Client: How does a small helical binder hold on to a surface of mostly short, oily side chains, with exposed backbone and a few charges at the rim? That is the problem with my target, fatty acid-binding protein 9-like, from Amniota.

Target sequence: MVEPFLGTWKLVSSENFEDYMKELGVDTAARSVAGLQKPSITISADGDMVRITTESPLINTEICFKLGEEFDETTADNRKVESIVTLEGGSMIHTQKWLGKETTIKRKIVNGKMVVECTMNHIVSTRIYEKV

Starting minibinder, 74 residues: DPVADRLVARAVEITREYLDAVETGRFDYEKDLRLFRELRSLLDQLRGAGPSYDLAYRRLENFARFFERELAKQ

A model of the two together, with the target as the first chain:
């Protein structure tokens, strides 16, 4: 069920995100800029369409998708990826594939907070959001 | 490119300082206007520094537009 994820969320803690971005291939200048941010994420649904927007003064993104259906995505770090989002065991799993590579962004609700785990080549970043 | 690296470092300092002001609500219009103008100058100098600066440039330009909009509210 997508219902627990709906709403607007604000970043309150971030671990290992610098290493995750480095593993994605994000250059040092862009990483230093990205590290300044505490973005807000808004997740909404209209019928079978899910929308996730990320907003901050420096980086803004939006994706719209149907669960279980592949879609094209241009990421905040300018990768052109093929994405799919599924619900598995109460977690929302976003898989991005490009150039033979893969990263996953797993979102789950723990004690009323959204815990986001980003994984690339055994590098794991954990970012925690609180509902606003 | 050491010159471009220094431009980015200064732009990040400006960005951090203004984001702190946004978070705390403690604005100083004349200081903030000076920082904004410096940021625009840094971005002009950073333009064309090479592909390894394109993403940082785009992000800092987005911030400059945000900064300009915030200044217009005052």
């Amino acid at each position: 069920m997508v219902e627990p994820f709906l709403g607007t969320w604000k970043l309150v803690s971030s671990e290992n995100f610098e290493d995750y971005m480095k593993e994605l291939g994000v250059d040092t200048a862009a990483r230093s800029v990205a590290g300044l941010q505490k973005p807000s994420i808004t997740i909404s649904a209209d019928g079978d369409m899910v929308r996730i927007t990320t907003e901050s003064p420096l980086i803004n993104t939006e994706i719209c998708f149907k669960l279980g259906e592949e879609f094209d995505e241009t990421t905040a770090d300018n990768r052109k990826v093929e994405s799919i989002v599924t619900l598995e065991g109460g977690s929302m799993i976003h898989t991005q594939k490009w150039l033979g590579k893969e990263t996953t962004i797993k979102r789950k609700i723990v004690n009323g907070k959204m815990v986001v785990e980003c994984t690339m080549n055994h590098i794991v970043s954990t970012r925690i959001y609180e509902k606003v | 490119d050491p010159v471009a690296d220094r431009l980015v470092a200064r732009a990040v300092e400006i960005t951090r300082e203004y984001l702190d002001a946004v978070e705390t609500g403690r604005f100083d219009y004349e200081k903030d206007l000076r920082l904004f103008r410096e940021l625009r100058s840094l971005l002009d100098q950073l333009r064309g520094a090479g592909p390894s600066y394109d993403l940082a440039y785009r992000r800092l330009e987005n911030f400059a537009r945000f900064f300009e909009r915030e200044l217009a509210k005052q």

Consultant: Oily groups need a close fit, and polar groups need partners once water is displaced. Here the binder's first and third helices face a target helix and neighbouring loops. All the structures and outcomes we discuss are model predictions, with no assay behind them. Each variant is compared with the parent sequence, the best design up to that point.

Client: What about leucine 55 to phenylalanine with arginine 59 to glutamate?

Consultant: In the third helix, Leu55 touches the target's Ala30 and Asp77. Arg59 lies against target Val33 and Ile59 and hydrogen-bonds to the backbone of Ala30 and Ala76. The pair is expected to hurt badly, and no reliable complex emerges. Glutamate cannot donate those hydrogen bonds, though the bulkier ring may also matter.

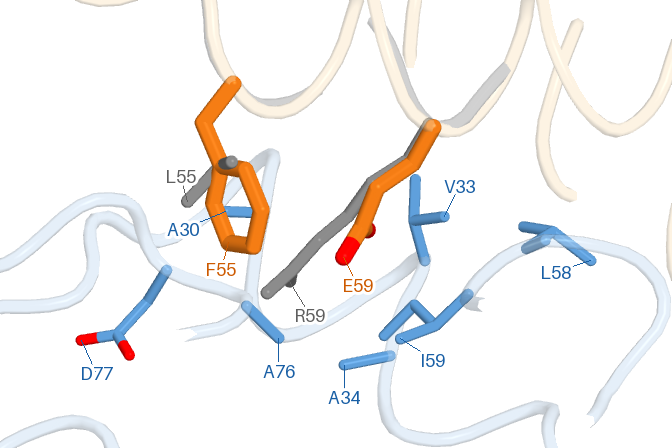
Arginine 59 to glutamate and leucine 55 to phenylalanine near target Ala30, Val33, Ala76 and Asp77, with old side chains gray, new ones orange and the target blue. Only one of the repeated predictions is pictured each time, with dashes for its possible hydrogen bonds; only those that persist from model to model count as bonds in the text.

Client: Leucine 19 to lysine, with phenylalanine 66 to isoleucine?

Consultant: From different helices, both rest on the target's Pro57. Computed binding goes down sharply, and the binder's placement becomes uncertain. A charge on this oily patch could be costly, as could losing the ring.

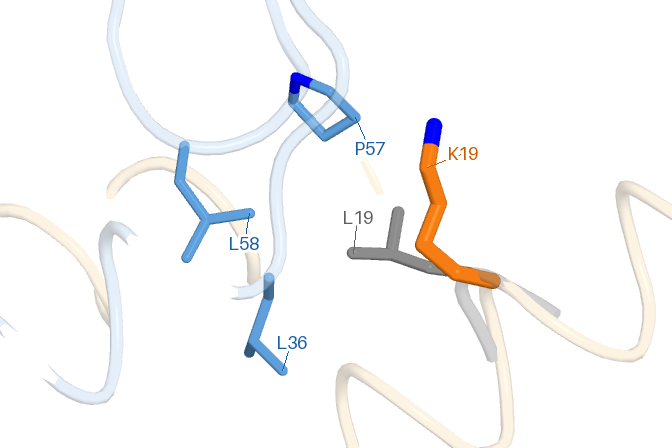
Leucine 19 to lysine, overlaid on the parent's pose, with target Leu36, Pro57 and Leu58.

Client: Suppose we change alanine 56 to isoleucine and phenylalanine 66 to methionine.

Consultant: Ala56 sits against target Ala29, and Phe66 against Pro57. This comes out far behind in the prediction, again without a trustworthy pose. Isoleucine may be too big, or methionine a poor substitute for a flat ring.

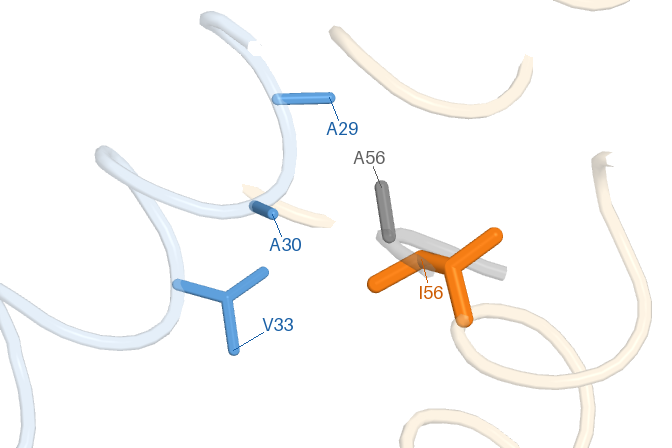
Alanine 56 to isoleucine beside target Ala29, Ala30 and Val33.

Client: And valine 12 to alanine with glutamate 23 to methionine?

Consultant: In the first helix, Val12 meets the target's Ser32 and Leu36, while Glu23 forms a salt bridge with its Lys38. Computed binding goes down a long way. Ala12 touches Val33 instead, and Met23 merely leans on Lys38. Binder Phe63 gains a backbone hydrogen bond to Pro57, but Arg59 loses its bond to Ala76. Reduced packing and lost charge pairing could both contribute.

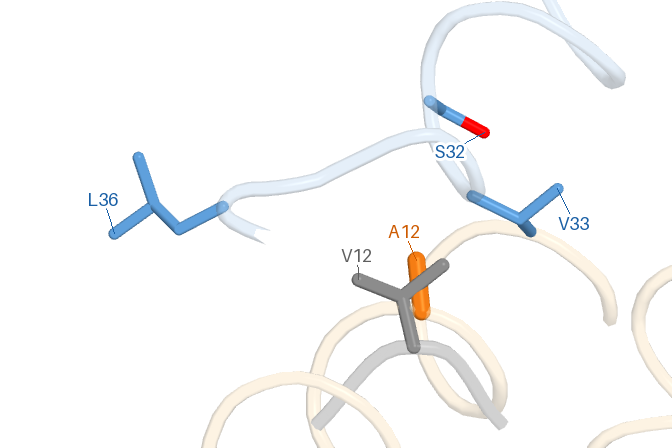
Valine 12 to alanine near target Ser32, Val33 and Leu36.

Client: How about arginine 26 to asparagine and serine 52 to aspartate?

Consultant: Both are in binder loops. Arg26 has no lasting target contact, and Ser52 grazes target Asp27. The pair is expected to help, and becomes the parent sequence. Asn26 stays clear and Asp52 only brushes Asp27 and Ala29, so contacts don't explain the gain.

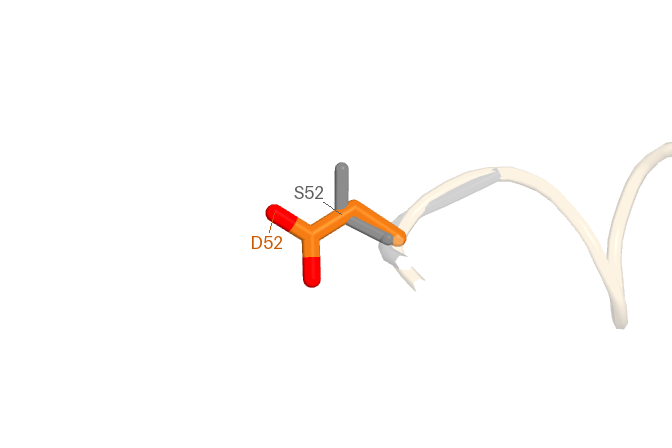
Serine 52 to aspartate, with no target residue near enough to draw.

Client: Glutamate 23 to lysine, plus leucine 55 to valine?

Consultant: Glu23 pairs with the target's Lys38, and Leu55 spans its Ala30 and Asp77. The variant comes out far behind in the prediction. Lys23 finds no steady partner, Val55 reaches only Ala30, and binder Arg59 loses its hydrogen bond to Ala30. Like charges may repel, and valine is shorter and less comfortable in a helix.

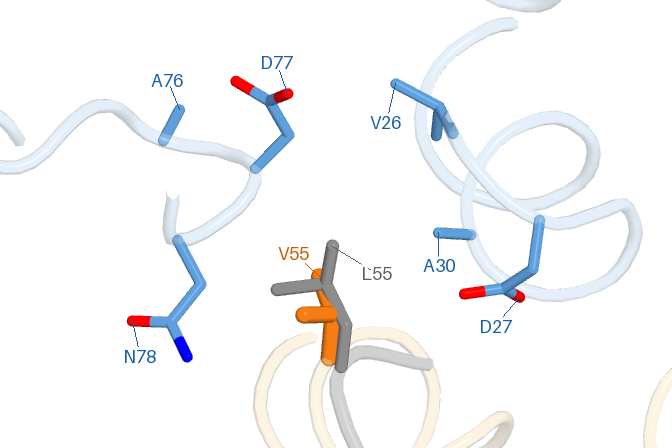
Leucine 55 to valine near target Ala30 and Asp77.

Client: What do leucine 60 to methionine and phenylalanine 63 to valine do?

Consultant: Leu60 contacts target Val33. Phe63 covers Pro57 and Leu58, with a backbone hydrogen bond to Pro57. These edits are expected to hurt greatly, and no dependable binding arrangement is found. Valine may leave a gap where the ring was, but methionine's share is unknown.

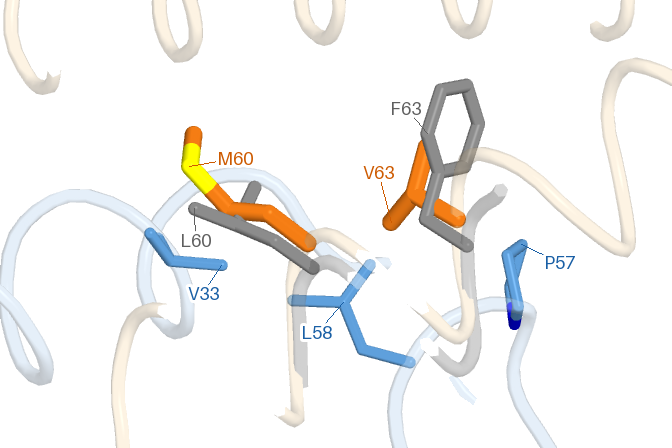
Phenylalanine 63 to valine and leucine 60 to methionine, with target Val33, Pro57 and Leu58.

Client: Take arginine 59 to tyrosine with phenylalanine 66 to histidine.

Consultant: Arg59 lies along the target's Val33 and Ile59, bonding to the backbone of Ala30 and Ala76. Phe66 rests on Pro57. Computed binding goes up substantially, and both edits enter the parent sequence. Tyr59 packs against Val33, Ile59 and Ala76 and keeps the Ala76 hydrogen bond. His66 stays on Pro57, and binder Leu19 now reaches Leu36. A rigid ring may fill the space at 59 better than a flexible charged chain, though either edit could carry the gain.

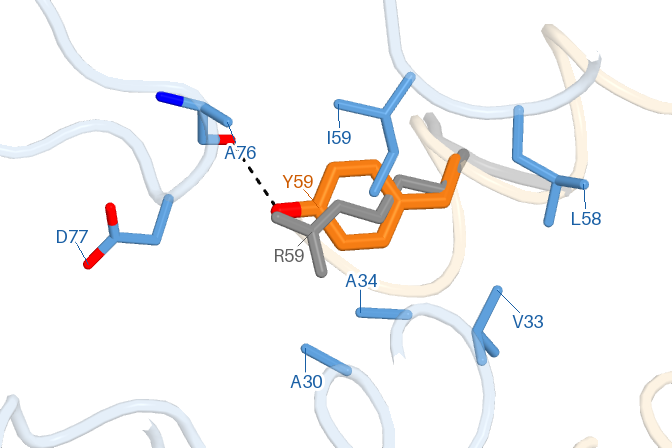
Arginine 59 to tyrosine among target Val33, Ile59 and Ala76.

Client: Glutamate 23 to valine and phenylalanine 63 to histidine?

Consultant: Glu23 is the residue seen earlier pairing with target Lys38, and Phe63 covers Pro57 and Leu58. The variant comes out well behind in the prediction, by a large margin. Val23 makes no steady contact, His63 keeps only Leu58, and binder Leu19 slips off Pro57. Histidine may be too small or polar here, and the acid may be missed too.

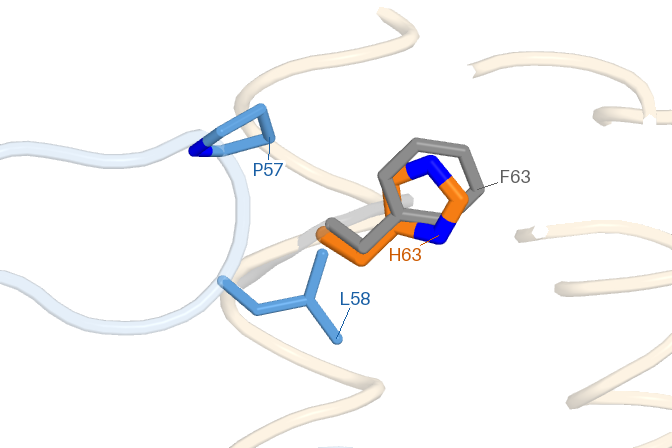
Phenylalanine 63 to histidine beside target Pro57 and Leu58.

Client: What happens with tyrosine 18 to glutamine and valine 22 to leucine?

Consultant: Neither first-helix residue consistently touches the target. The variant comes out ahead in the prediction and is the new parent sequence. Gln18 remains out of contact, but Leu22 reaches target Pro57, and binder Leu19 picks up Leu58 as Thr15 lets go of it. Leucine's extra reach is a plausible reason, although it isn't tested alone.

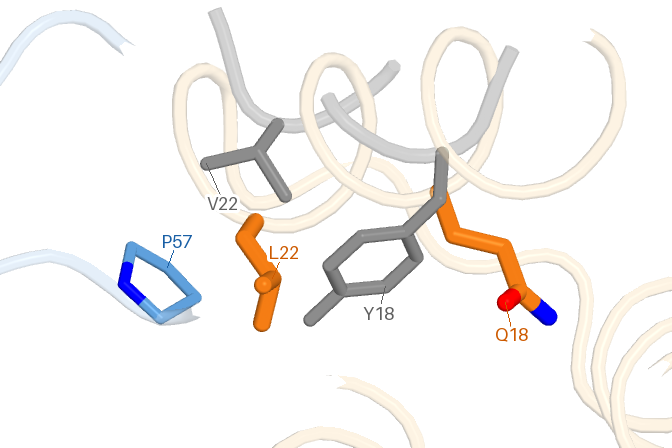
Valine 22 to leucine and tyrosine 18 to glutamine, with target Pro57.

Client: Valine 3 to glutamate, together with aspartate 52 to alanine?

Consultant: Val3 has no regular target contact, and Asp52 skims the target's Asp27 and Ala29. Computed binding holds about level, so the parent sequence stays. The new residues behave like the old, while binder Ala56 adds Ala30. Both positions seem peripheral.

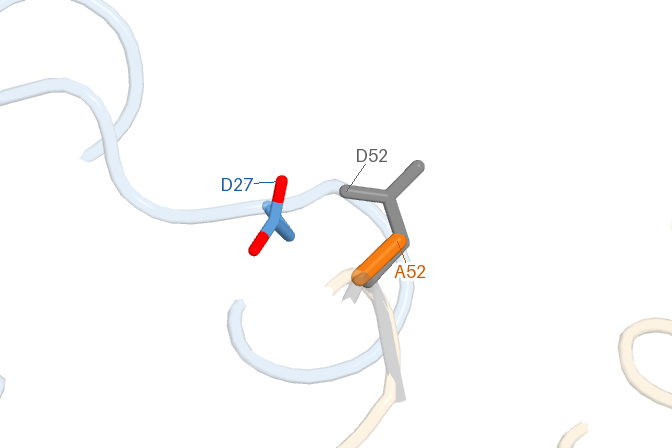
Aspartate 52 to alanine near target Asp27.

Client: And aspartate 52 to serine with arginine 65 to lysine?

Consultant: Asp52 has that same light touch, and Arg65, in the third helix, has no steady target partner. The prediction is essentially unchanged, and neither edit is kept. Ser52 and Lys65 make no new contacts, though binder Arg58 gains a hydrogen bond to the target's Ala76 backbone. The acid at 52 appears dispensable.

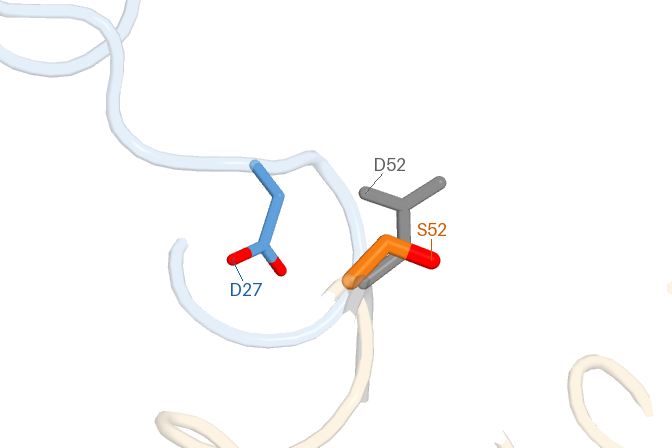
Aspartate 52 to serine near target Asp27.

Client: Aspartate 52 to lysine and phenylalanine 63 to leucine?

Consultant: Asp52 is at the fringe, and Phe63 lies over target Pro57 and Leu58. This is expected to hurt a great deal. Lys52 only grazes Asp27. Leu63 keeps both partners and adds Val33, and binder Tyr59 gains Ala30 and Leu58. But in the first helix, Val12 and Thr15 lose target Leu36, and Leu19 loses Pro57. The ring may help seat both helices, though lysine could share the blame.

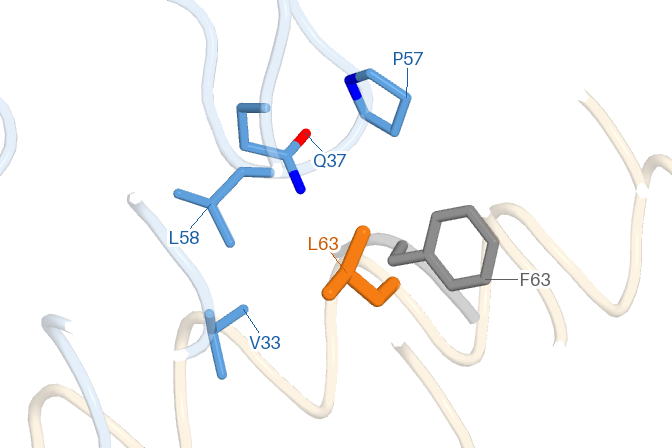
Phenylalanine 63 to leucine with target Val33, Pro57 and Leu58.

Client: What about aspartate 52 to serine with tyrosine 59 to phenylalanine?

Consultant: Asp52 hardly touches the target. Tyr59 contacts target Val33, Ala34 and Ile59 and hydrogen-bonds to the Ala76 backbone. The variant comes out about even in the prediction and isn't adopted. Ser52 remains marginal, while Phe59 keeps Val33 and Ile59 without the hydrogen bond. That suggests the ring matters more than its hydroxyl.

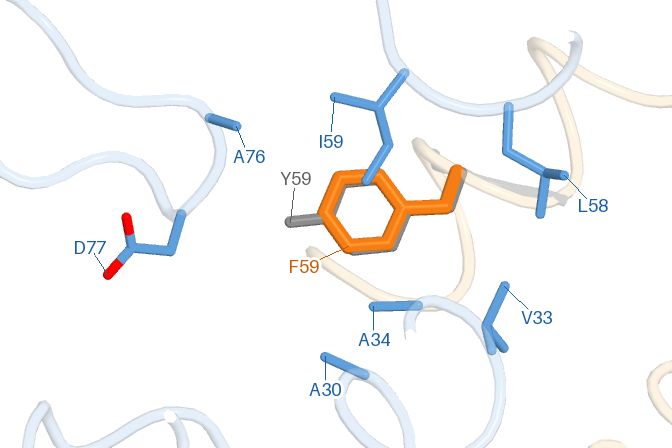
Tyrosine 59 to phenylalanine among target Val33, Ala34, Ile59 and Ala76.

Client: Leucine 22 to phenylalanine, plus tyrosine 53 to glutamine?

Consultant: Leu22 meets the target's Pro57, and Tyr53, in a loop, covers its Ala29. Computed binding goes down steeply. Phe22 makes no stable contact and Gln53 scarcely reaches Ala29. Binder Thr15 regains Leu58, but Val12 loses Val33. Packing probably suffers at both ends of the site.

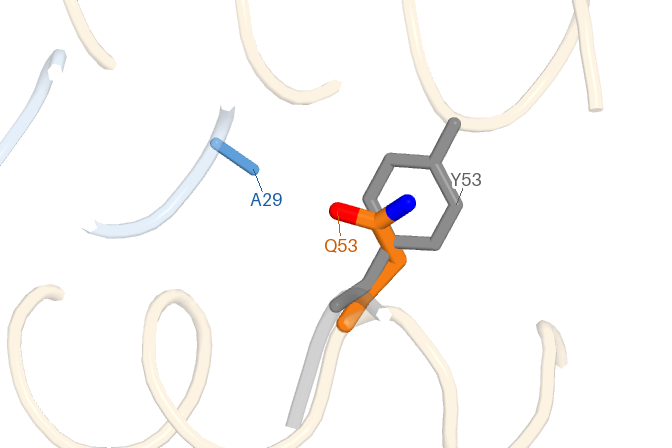
Tyrosine 53 to glutamine beside target Ala29.

Client: How do arginine 16 to tyrosine and leucine 55 to arginine fare?

Consultant: Arg16 lies against target Leu36, and Leu55 against Ala30 and Asp77. The pair comes out far behind in the prediction. Yet Tyr16 keeps Leu36, and Arg55 keeps leucine's partners while adding Val26, a salt bridge to Asp27 and a hydrogen bond to the Asp77 backbone. The contacts don't account for the loss, though stripping water from arginine may cost more than those bonds repay.

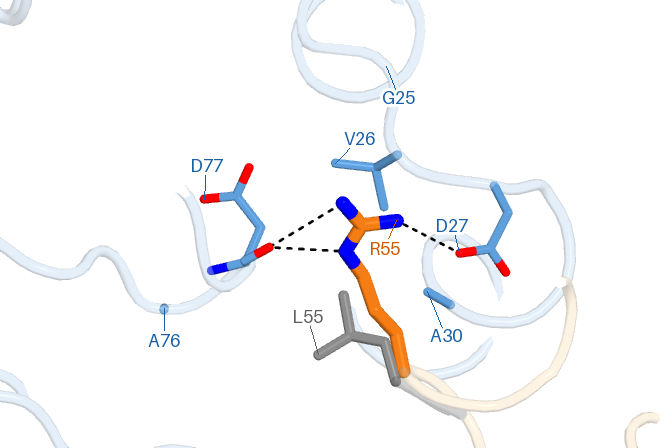
Leucine 55 to arginine near target Val26, Asp27, Ala30 and Asp77.

Client: Valine 8 to glycine with leucine 19 to valine?

Consultant: Val8 touches the target's Ala29, and Leu19 bridges its Leu36, Pro57 and Leu58. The edits are expected to hurt. Gly8 hardly meets Ala29, and Val19 keeps only Leu36. Binder Val12 and Thr15 shift off Leu36, toward Ala29 and Val33 respectively. Shorter side chains probably loosen the fit, and glycine may also weaken the helix.

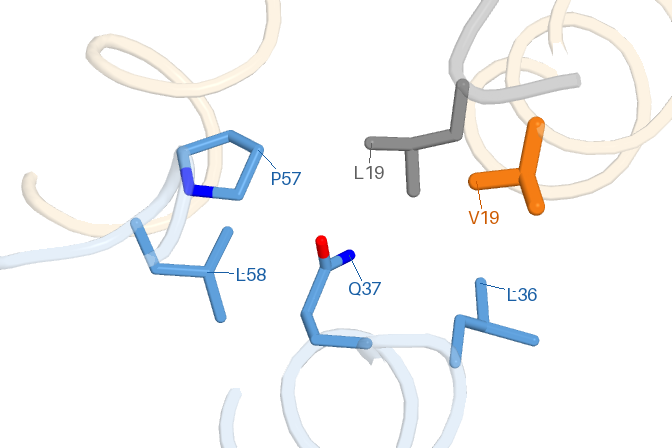
Leucine 19 to valine with target Leu36, Pro57 and Leu58.

Client: Which design is best overall?

Consultant: The parent sequence carrying Gln18, Leu22, Asn26, Asp52, Tyr59 and His66. It comes out far ahead of the start in the prediction, with a confidently modelled interface.

Final sequence: DPVADRLVARAVEITREQLDALETGNFDYEKDLRLFRELRSLLDQLRGAGPDYDLAYRYLENFARHFERELAKQ

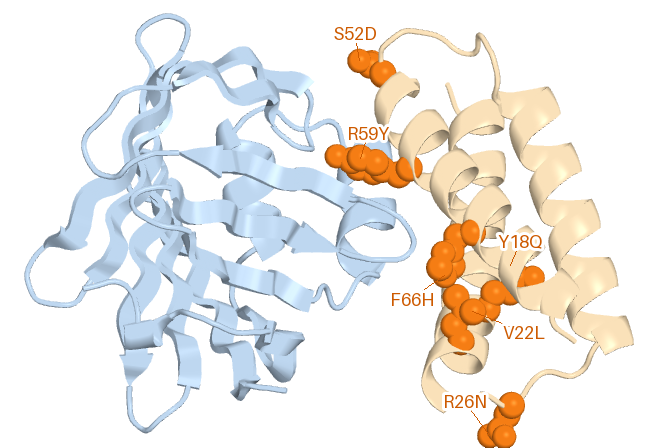
The final complex, with the target pale blue, the binder pale orange and side chains that differ from the start as orange spheres.

Client: So what does this target want from a binder?

Consultant: The predictions favor closely fitted, largely nonpolar packing, though paired edits leave individual credit uncertain. Around the target's Pro57 and Leu58, they favor binder leucines at 19 and 22, phenylalanine at 63 and a ring such as histidine at 66, with Asn62 bonding to the Leu58 backbone. Against target Val33 and Ile59, they favor an aromatic residue at 59, its hydroxyl apparently optional.

Along the target helix, binder Val8, Tyr53 and the small Ala56 cover Ala29, Leu55 covers Ala30, and Leu60 meets Val33. Binder Val12, Thr15 and the stalk of Arg16 lie on Leu36. Glu23 is worth keeping, since every variant replacing it falls behind, although its salt bridge is absent from the final model. Binder position 52 accepts aspartate, alanine or serine.

The predictions argue against shortening the packing residues, replacing Phe63, adding bulk at 55 or 56, and putting lysine at 19 or glutamate at 59. Extra polar contacts are no guarantee of better computed binding.